A minibinder against a bacterial AAA family ATPase

A tryptophan stands out at this site on the target, an AAA family ATPase from Bacilli, offering a broad ring for packing and an NH for hydrogen bonding. The binder has 70 residues, with two helices facing the site. Every structure and binding effect here is computed, not measured.

Target, possibly one domain of the protein: MTKKQKFIETKEYKRFAEFCDACIKYQYIGICYGQPGVGKTLSSRYYTNWDIIENQVNHRGWKDLANKTTDDILSVDKIFYTAPAEKQTRLSSDLHSINGSIDLGQKLHVLNKYEHEYSENFSDAFQDIELIIIDEIDRLKVQHLEQLRFIYDERDLAMVFIGMPGIEKKLSRYPQLYSRIGFAHEFDNLSNDETHHILEYKWQDLGVDLKLE

Starting binder: SEEIYKVLTQLVMVSLFMRDVASFIKEAASDGDDDEELKELAEMYQEALEDYFELMEELAELIEEEEESQ

Predicted structure:
């Protein structure tokens, strides 16, 4: 990965990255919250390498896409997406389009830069998306939160929802989505202990329900 | 020839692009989305289609040139 970097990996960032790694490892939905301006979006974009990838998937034509990509596209396994303020019915098609654009960019990059190595077997070596980070989750209405739950249930991936303090309580009103939340992280707070407490709470809730026949 | 192979590679690239844009159009239409996204996708498809036919014309010319040089 090559990036003209001005980002500093703070202790806060490293704890955020550990939280995201845990969500991926357990394939859970995690929630992350903090006050405005504490670096939630910047950390999310850095963790997903999205400043580089966004430019490579946000294109208009095949020549532009084939020439704009770098080898960074070949190892993409994470998506960063900002929930829209309006026209939220596009959530599913937006995520489909982003995922398809990553796949297309990978194929065109290989054809353009490594033409003799392209084959259908080569495309099987591209990594599946393992994490979707949704920024501004507070914007979404209940029907669109349900779309995210549906995508999560259909795929082997994790999700991280980024929002304002209090989003856990808001999401608790939607039991089907809430039951899939396994981790919580408060940006600019002190410790991994809060992450562990939320995991224990979620695990007990799910374990009791699953074990009761 | 090498020039013919380059054009064929570009035809594969534009074809893959067109196939995926068609898929994006299908997904956007099934969501009942507004005309703005569909218009943008249609423009992307049309421009790629024009490129495809230009490449096909270039291919035909290159093939004729090789036949004439024999």
């Amino acid at each position: 990965m090559t990036k003209k970097q001005k980002f500093i990996e703070t202790k806060e960032y490293k704890r955020f990255a550990e939280f995201c790694d845990a969500c991926i490892k357990y394939q859970y939905i995690g929630i992350c919250y903090g006050q405005p301006g504490v670096g939630k979006t910047l950390s999310s974009r850095y963790y997903t390498n999205w400043d580089i990838i966004e430019n490579q998937v946000n294109h208009r034509g095949w020549k532009d896409l084939a020439n704009k990509t770098t080898d960074d596209i070949l190892s993409v396994d994470k998506i960063f997406y900002t929930a829209p303020a309006e026209k939220q019915t596009r959530l599913s098609s937006d995520l489909h389009s982003i995922n398809g654009s990553i796949d297309l960019g990978q194929k065109l990059h290989v054809l353009n830069k490594y033409e003799h190595e392209y084959s259908e077997n080569f495309s099987d070596a591209f990594q599946d998306i393992e994490l979707i980070i949704i920024d501004e989750i507070d914007r979404l209405k209940v029907q669109h939160l349900e779309q995210l739950r549906f995508i999560y249930d259909e795929r082997d991936l994790a999700m991280v929802f980024i929002g304002m303090p209090g989003i856990e309580k808001k999401l608790s009103r939607y039991p089907q989505l809430y039951s899939r939340i396994g981790f919580a992280h408060e940006f600019d707070n002190l410790s991994n202990d809060e992450t562990h407490h939320i995991l224990e709470y979620k695990w007990q809730d799910l374990g009791v329900d699953l074990k009761l026949e | 020839s090498e020039e013919i192979y380059k054009v064929l590679t570009q035809l594969v690239m534009v074809s893959l692009f067109m196939r995926d844009v068609a898929s994006f159009i299908k997904e956007a239409a099934s969501d009942g989305d507004d005309d703005e996204e569909l218009k943008e996708l249609a423009e992307m498809y049309q421009e790629a289609l024009e490129d495809y036919f230009e490449l096909m014309e270039e291919l035909a010319e290159l093939i004729e040139e090789e036949e004439e040089s024999q």

That tryptophan is the target's Trp62. Each round makes substitutions in the template, the best binder so far.

Is binding lower or higher after changing glutamates 36 and 47 to aspartate? Prediction: neither; essentially the same. Position 36 gives up a glancing contact with the target's Lys87, and the shorter Asp47 loses a salt bridge to its Arg60. Both contacts seem dispensable.

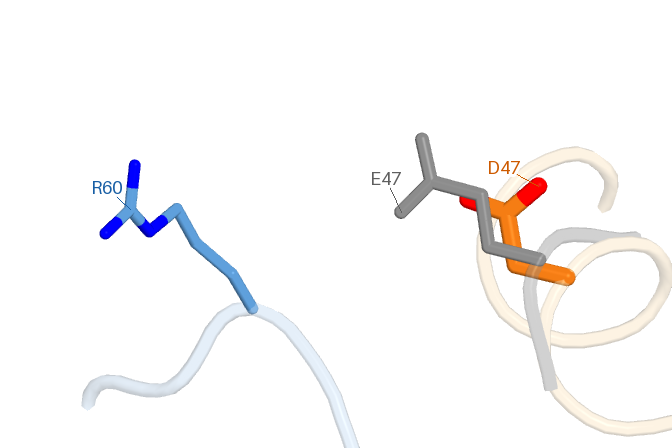
Glutamate 47 to aspartate near Arg60, with the old side chain gray, the new one orange and target residues blue. Throughout, dashed lines are the polar contacts of just the one model drawn; the text counts only contacts that most of the models share.

Suppose glutamate 37 and aspartate 51 both become leucine. Is this a poorer binder? Prediction: yes, far poorer, with no reliable bound arrangement. In the template's second helix, Glu37 pairs with the target's Arg90 and Asp51 hydrogen-bonds to its Trp62. Leucine can do neither, but we cannot tell which substitution does the damage.

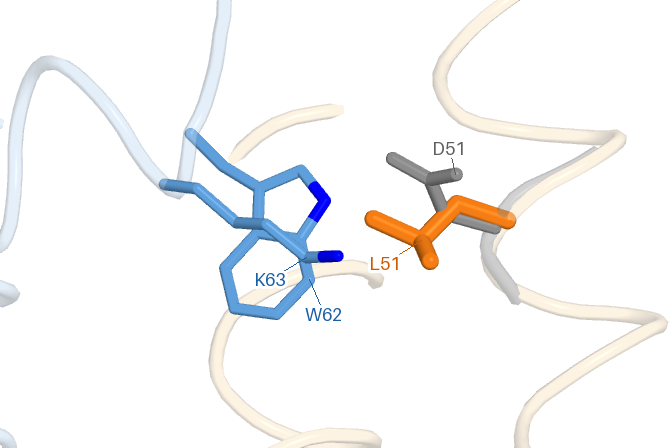
Aspartate 51 to leucine, overlaid on the template's pose beside the target's Trp62 and Lys63.

How does a variant fare with phenylalanine 17 to alanine and serine 23 to aspartate? Prediction: much worse, and its placement is uncertain. The binder's Phe17 rests against the target's Gly61, Trp62 and Leu104, while Ser23 only grazes the target's His96. Removing the ring is the likelier cause, though it is not tested alone.

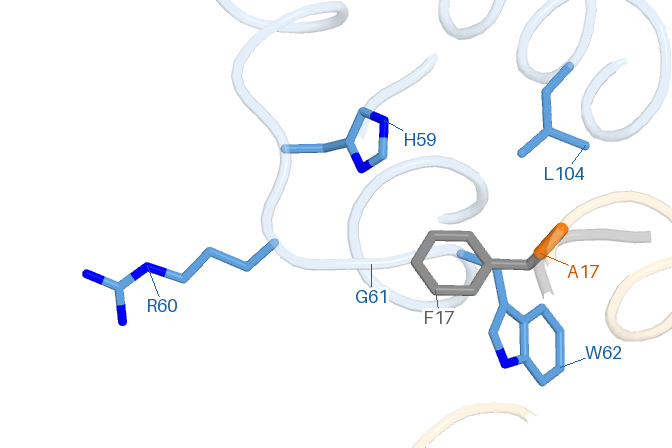
Phenylalanine 17 to alanine near the target's Gly61, Trp62 and Leu104.

Does valine 14 to tryptophan lower or raise binding? Prediction: it lowers it sharply, leaving no convincing complex. Val14, on the binder's first helix, lies against the target's Trp62, where a second double ring probably cannot fit.

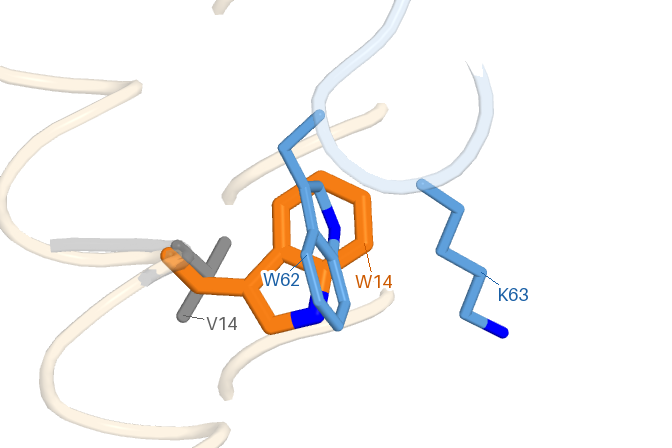
Valine 14 to tryptophan, overlaid on the template's pose beside the target's Trp62 and Lys63.

Suppose we change valine 14 to serine and glutamate 43 to aspartate. Does binding suffer? Prediction: yes, it does. Serine still touches the target's Trp62 but offers less nonpolar surface, and position 43 loses its salt bridge to the target's Arg60. Either could contribute.

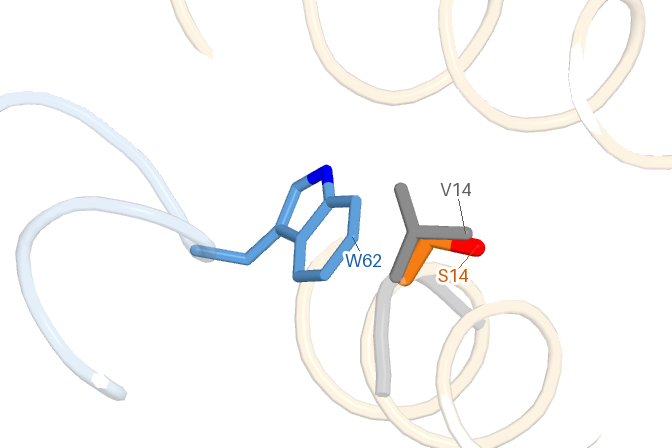
Valine 14 to serine beside the target's Trp62.

How do phenylalanine 17 to tyrosine and glutamate 37 to tyrosine fare together? Prediction: better, and this becomes the template. Tyr17 keeps the old ring's contacts and adds the target's His59. Tyr37 lies against the target's Arg90, giving up a salt bridge but also removing a negative charge near its Asp94. Both may help, even as the binder's Asp31 loses a hydrogen bond to the target's Ser93.

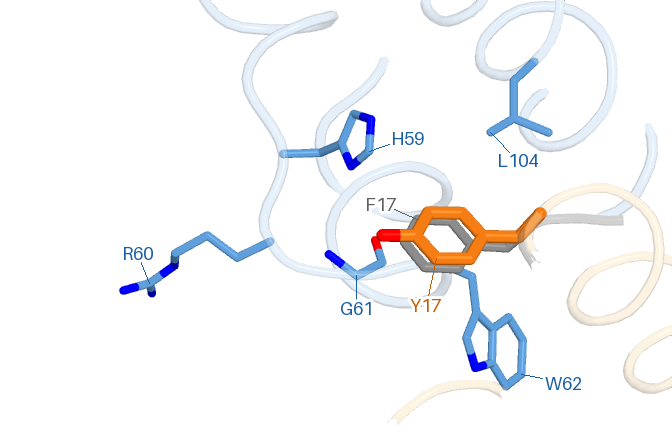
Phenylalanine 17 to tyrosine among the target's His59, Gly61, Trp62 and Leu104.

Is binding lower or higher after glutamine 10 to tyrosine and valine 14 to leucine? Prediction: far lower, with no dependable placement. Both original side chains touch the target's Trp62, so enlarging them together may crowd it.

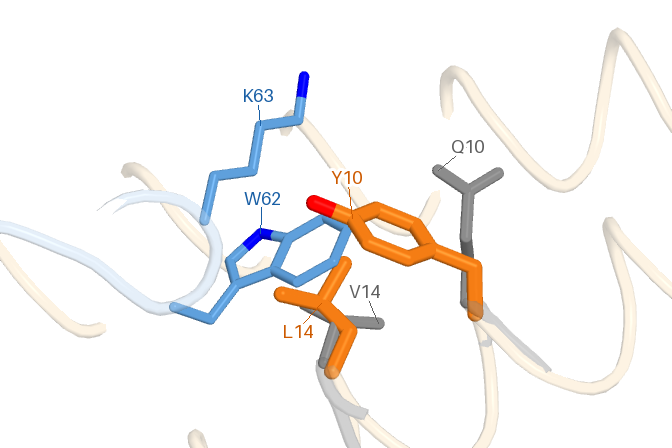
Glutamine 10 to tyrosine and valine 14 to leucine, overlaid on the template's pose near the target's Trp62 and Lys63.

Suppose glutamate 50 becomes alanine. Is the binder poorer? Prediction: no, about as good as before. Neither side chain makes a lasting contact with the target from this spot on the second helix.

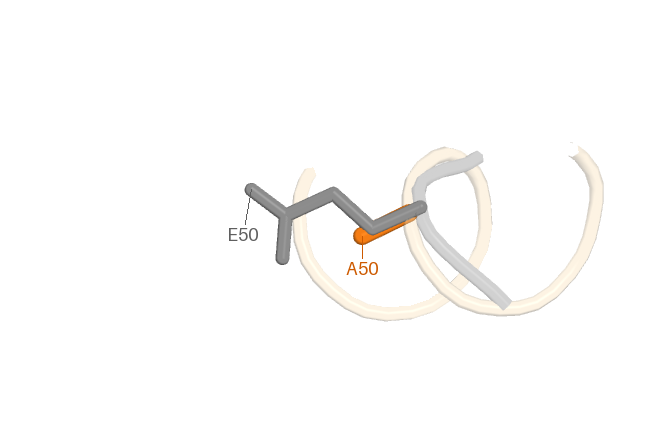
Glutamate 50 to alanine, with no target residue close enough to draw.

How does aspartate 20 to tyrosine compare with the template? Prediction: it fares better, and is carried forward. The aspartate touches the target's Leu104 but sits near its like-charged Asp103. Tyrosine packs against the target's Gly100, Asp103 and Leu104 and hydrogen-bonds to Asp103 and Lys107. Relieving repulsion while covering more surface plausibly explains the gain.

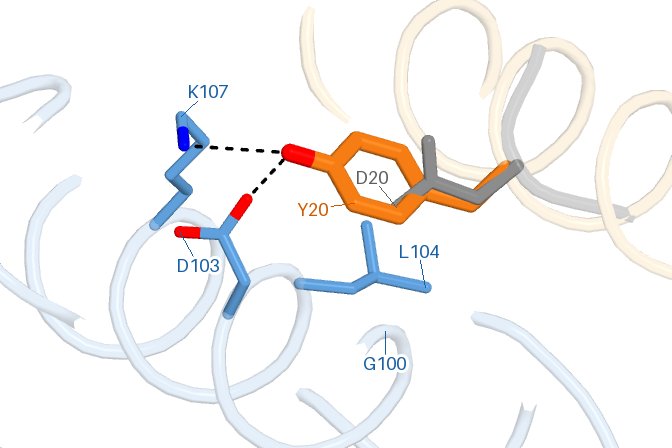
Aspartate 20 to tyrosine among the target's Gly100, Asp103, Leu104 and Lys107.

Does binding fall or rise with tyrosine 5 to histidine and glutamine 10 to leucine? Prediction: neither, to speak of. Position 5 trades packing against the target's Glu115 for a hydrogen bond to it, and leucine takes over glutamine's contact with the target's Trp62.

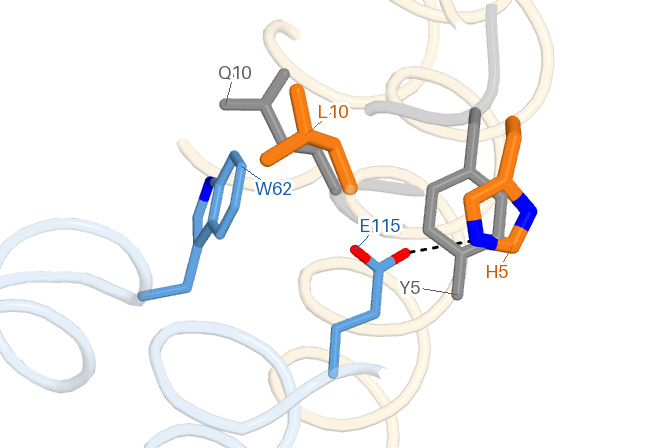
Tyrosine 5 to histidine and glutamine 10 to leucine, with the target's Glu115 and Trp62.

Suppose we make phenylalanine 24 to asparagine and aspartate 51 to threonine. Does binding weaken? Prediction: no, it holds about level. Phenylalanine covers the target's His96, Ser97 and Gly100; asparagine touches only Ser97. The binder's Tyr20 leaves the target's Asp103 and Lys107 for Ser97 and Ser101, perhaps compensating. Thr51 touches the target's Trp62 without the hydrogen bond, so that bond appears optional.

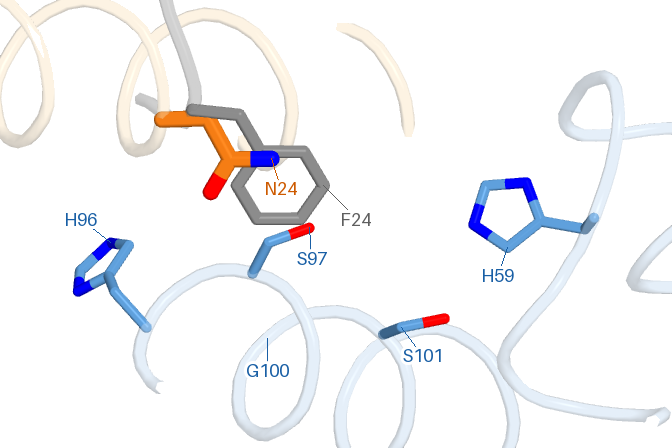
Phenylalanine 24 to asparagine near the target's His96, Ser97 and Gly100.

How does glutamate 27 to leucine fare? Prediction: worse. Leucine keeps contact with the target's His96 but loses a hydrogen bond to its Ser92 and packing against its Ser93. The binder's Ser23 and Phe24 also lose hold of His96, suggesting that leucine unsettles its neighbours.

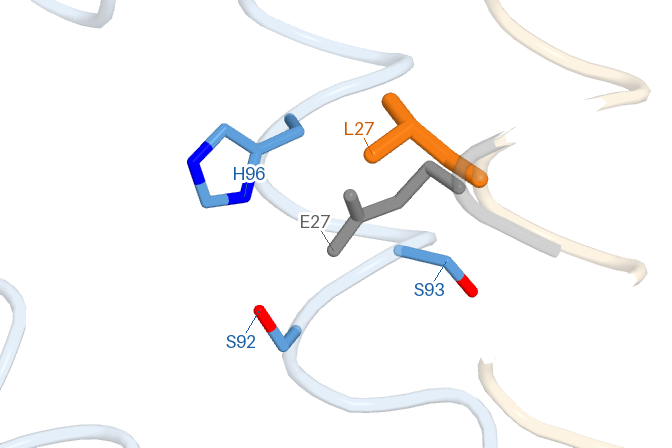
Glutamate 27 to leucine near the target's Ser92, Ser93 and His96.

Is binding lower or higher after methionine 13 to threonine and aspartate 34 to arginine? Prediction: lower. Methionine spans the target's Trp62, Leu108, Leu111 and Asn112; the shorter threonine hydrogen-bonds to Asn112 but misses Leu111. In the binder's loop, Arg34 gains a salt bridge to the target's Asp94, but forfeits those to Lys87 and Arg90 and brings like charge beside Arg90. Either substitution could be responsible.

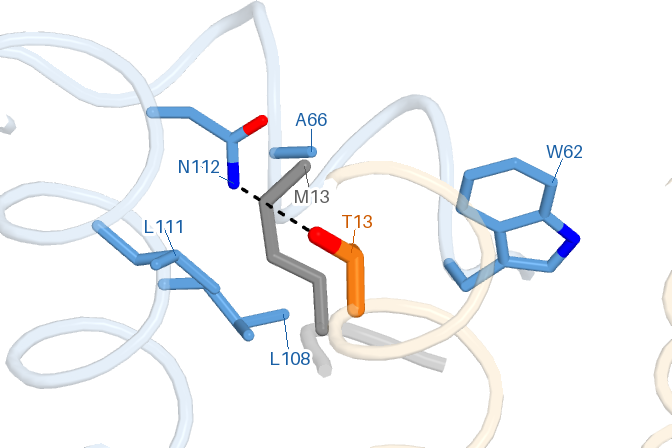
Methionine 13 to threonine among the target's Trp62, Leu108, Leu111 and Asn112.

Suppose phenylalanine 24 to asparagine comes alone. Is the binder poorer? Prediction: no, much the same, so the template stays. Contact again shrinks to the target's Ser97, and the binder's Tyr20 again moves its hydrogen bonding there, apparently offsetting the lost ring.

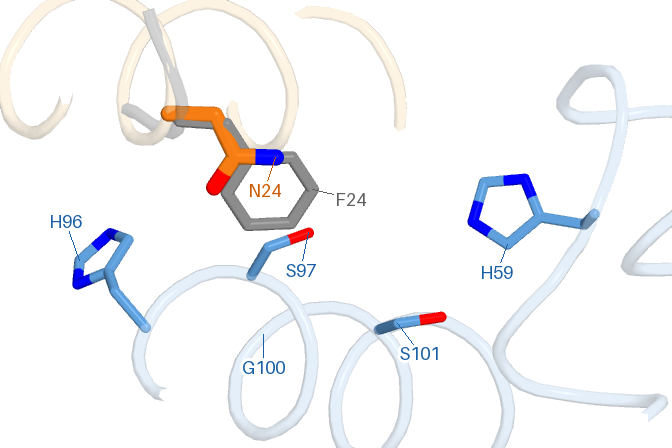
Phenylalanine 24 to asparagine near the target's His96, Ser97 and Ser101.

How does phenylalanine 24 to asparagine fare with glutamate 27 to valine? Prediction: better, and both enter the template. Asn24 and Tyr20 behave as before, while valine rests on the target's His96, giving up glutamate's contacts with its Ser92 and Ser93. Since asparagine alone changes little, valine seems to tip the balance, at least in this pairing. Leucine also touches His96, so these contacts do not explain why the two differ.

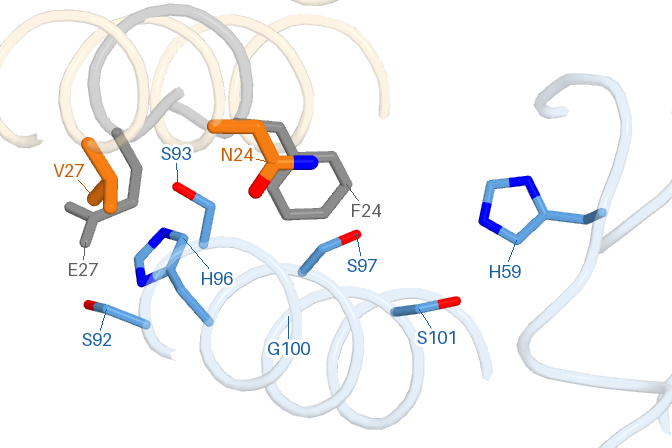
Phenylalanine 24 to asparagine and glutamate 27 to valine near the target's Ser93, His96 and Ser97.

Does leucine 16 to phenylalanine lower or raise binding? Prediction: neither; it is essentially unchanged. The ring keeps leucine's contacts with the target's Lys107 and Leu108 and adds Leu111 and Tyr118. Touching more of the target does not guarantee a gain.

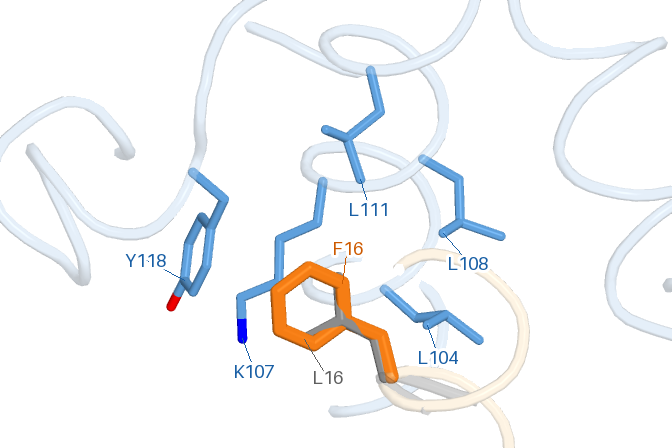
Leucine 16 to phenylalanine among the target's Lys107, Leu108, Leu111 and Tyr118.

Suppose valine 14 becomes phenylalanine and aspartate 33 becomes glutamate. Is this a poorer binder? Prediction: yes. Phe14 still meets the target's Trp62, and Glu33 preserves the loop's contacts with its Arg90 and Ser93. However, the binder's Tyr5 and Tyr17 lose packing against the target's Glu115 and His59, respectively. The larger ring may nudge the first helix, though its effect is not isolated.

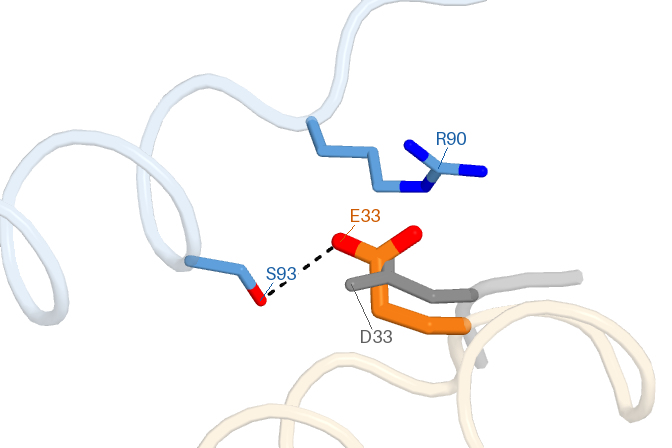
Aspartate 33 to glutamate beside the target's Arg90 and Ser93.

How does the variant with aspartate 34 to glutamate and tyrosine 37 to glutamate fare? Prediction: worse. Position 34 switches its salt bridge from the target's Arg90 to Lys87. Glu37 pairs with Arg90, but replaces the ring's packing and restores negative charge near the target's Asp94. The binder's Asp33 also loses contact with Arg90, so the template's arrangement there seems to suit it better.

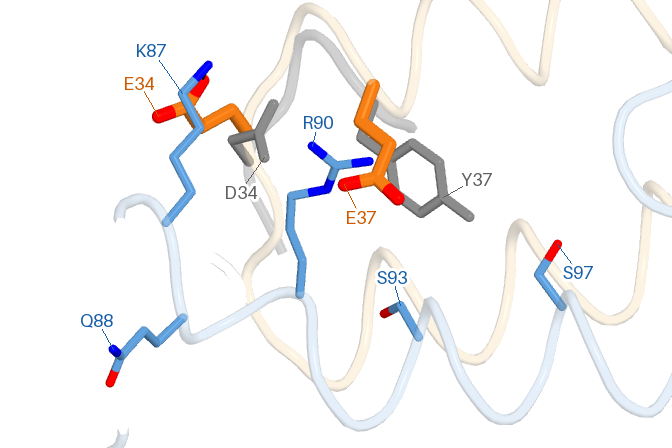
Aspartate 34 to glutamate and tyrosine 37 to glutamate near the target's Lys87 and Arg90.

The best design overall carries phenylalanine 17, aspartate 20 and glutamate 37 each to tyrosine, phenylalanine 24 to asparagine and glutamate 27 to valine. It is predicted to bind far better than the starting binder, with a confidently modelled interface.

Final binder: SEEIYKVLTQLVMVSLYMRYVASNIKVAASDGDDDEYLKELAEMYQEALEDYFELMEELAELIEEEEESQ

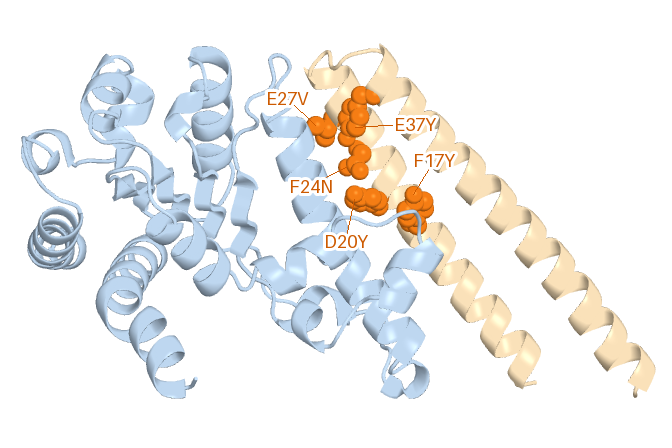
The whole final complex, with the target pale blue, the binder pale orange and side chains that differ from the start as orange spheres.

What, then, does this target want? Around its Trp62, Leu104, Leu108 and Leu111, the predictions favor close packing from the binder's first helix: a long methionine at 13, a compact valine at 14 and an aromatic ring at 17. They favor tyrosine at 20, clear of any charge conflict with the target's Asp103, and Asn24 paired with Val27 against its Ser97 and His96. At the target's Arg90, they favor the binder's Asp33 and Asp34 alongside Tyr37. They count against tryptophan at 14, leucine at 27 beside Phe24, and, less certainly, any other replacement of Val14 or a negative charge near the target's Asp94.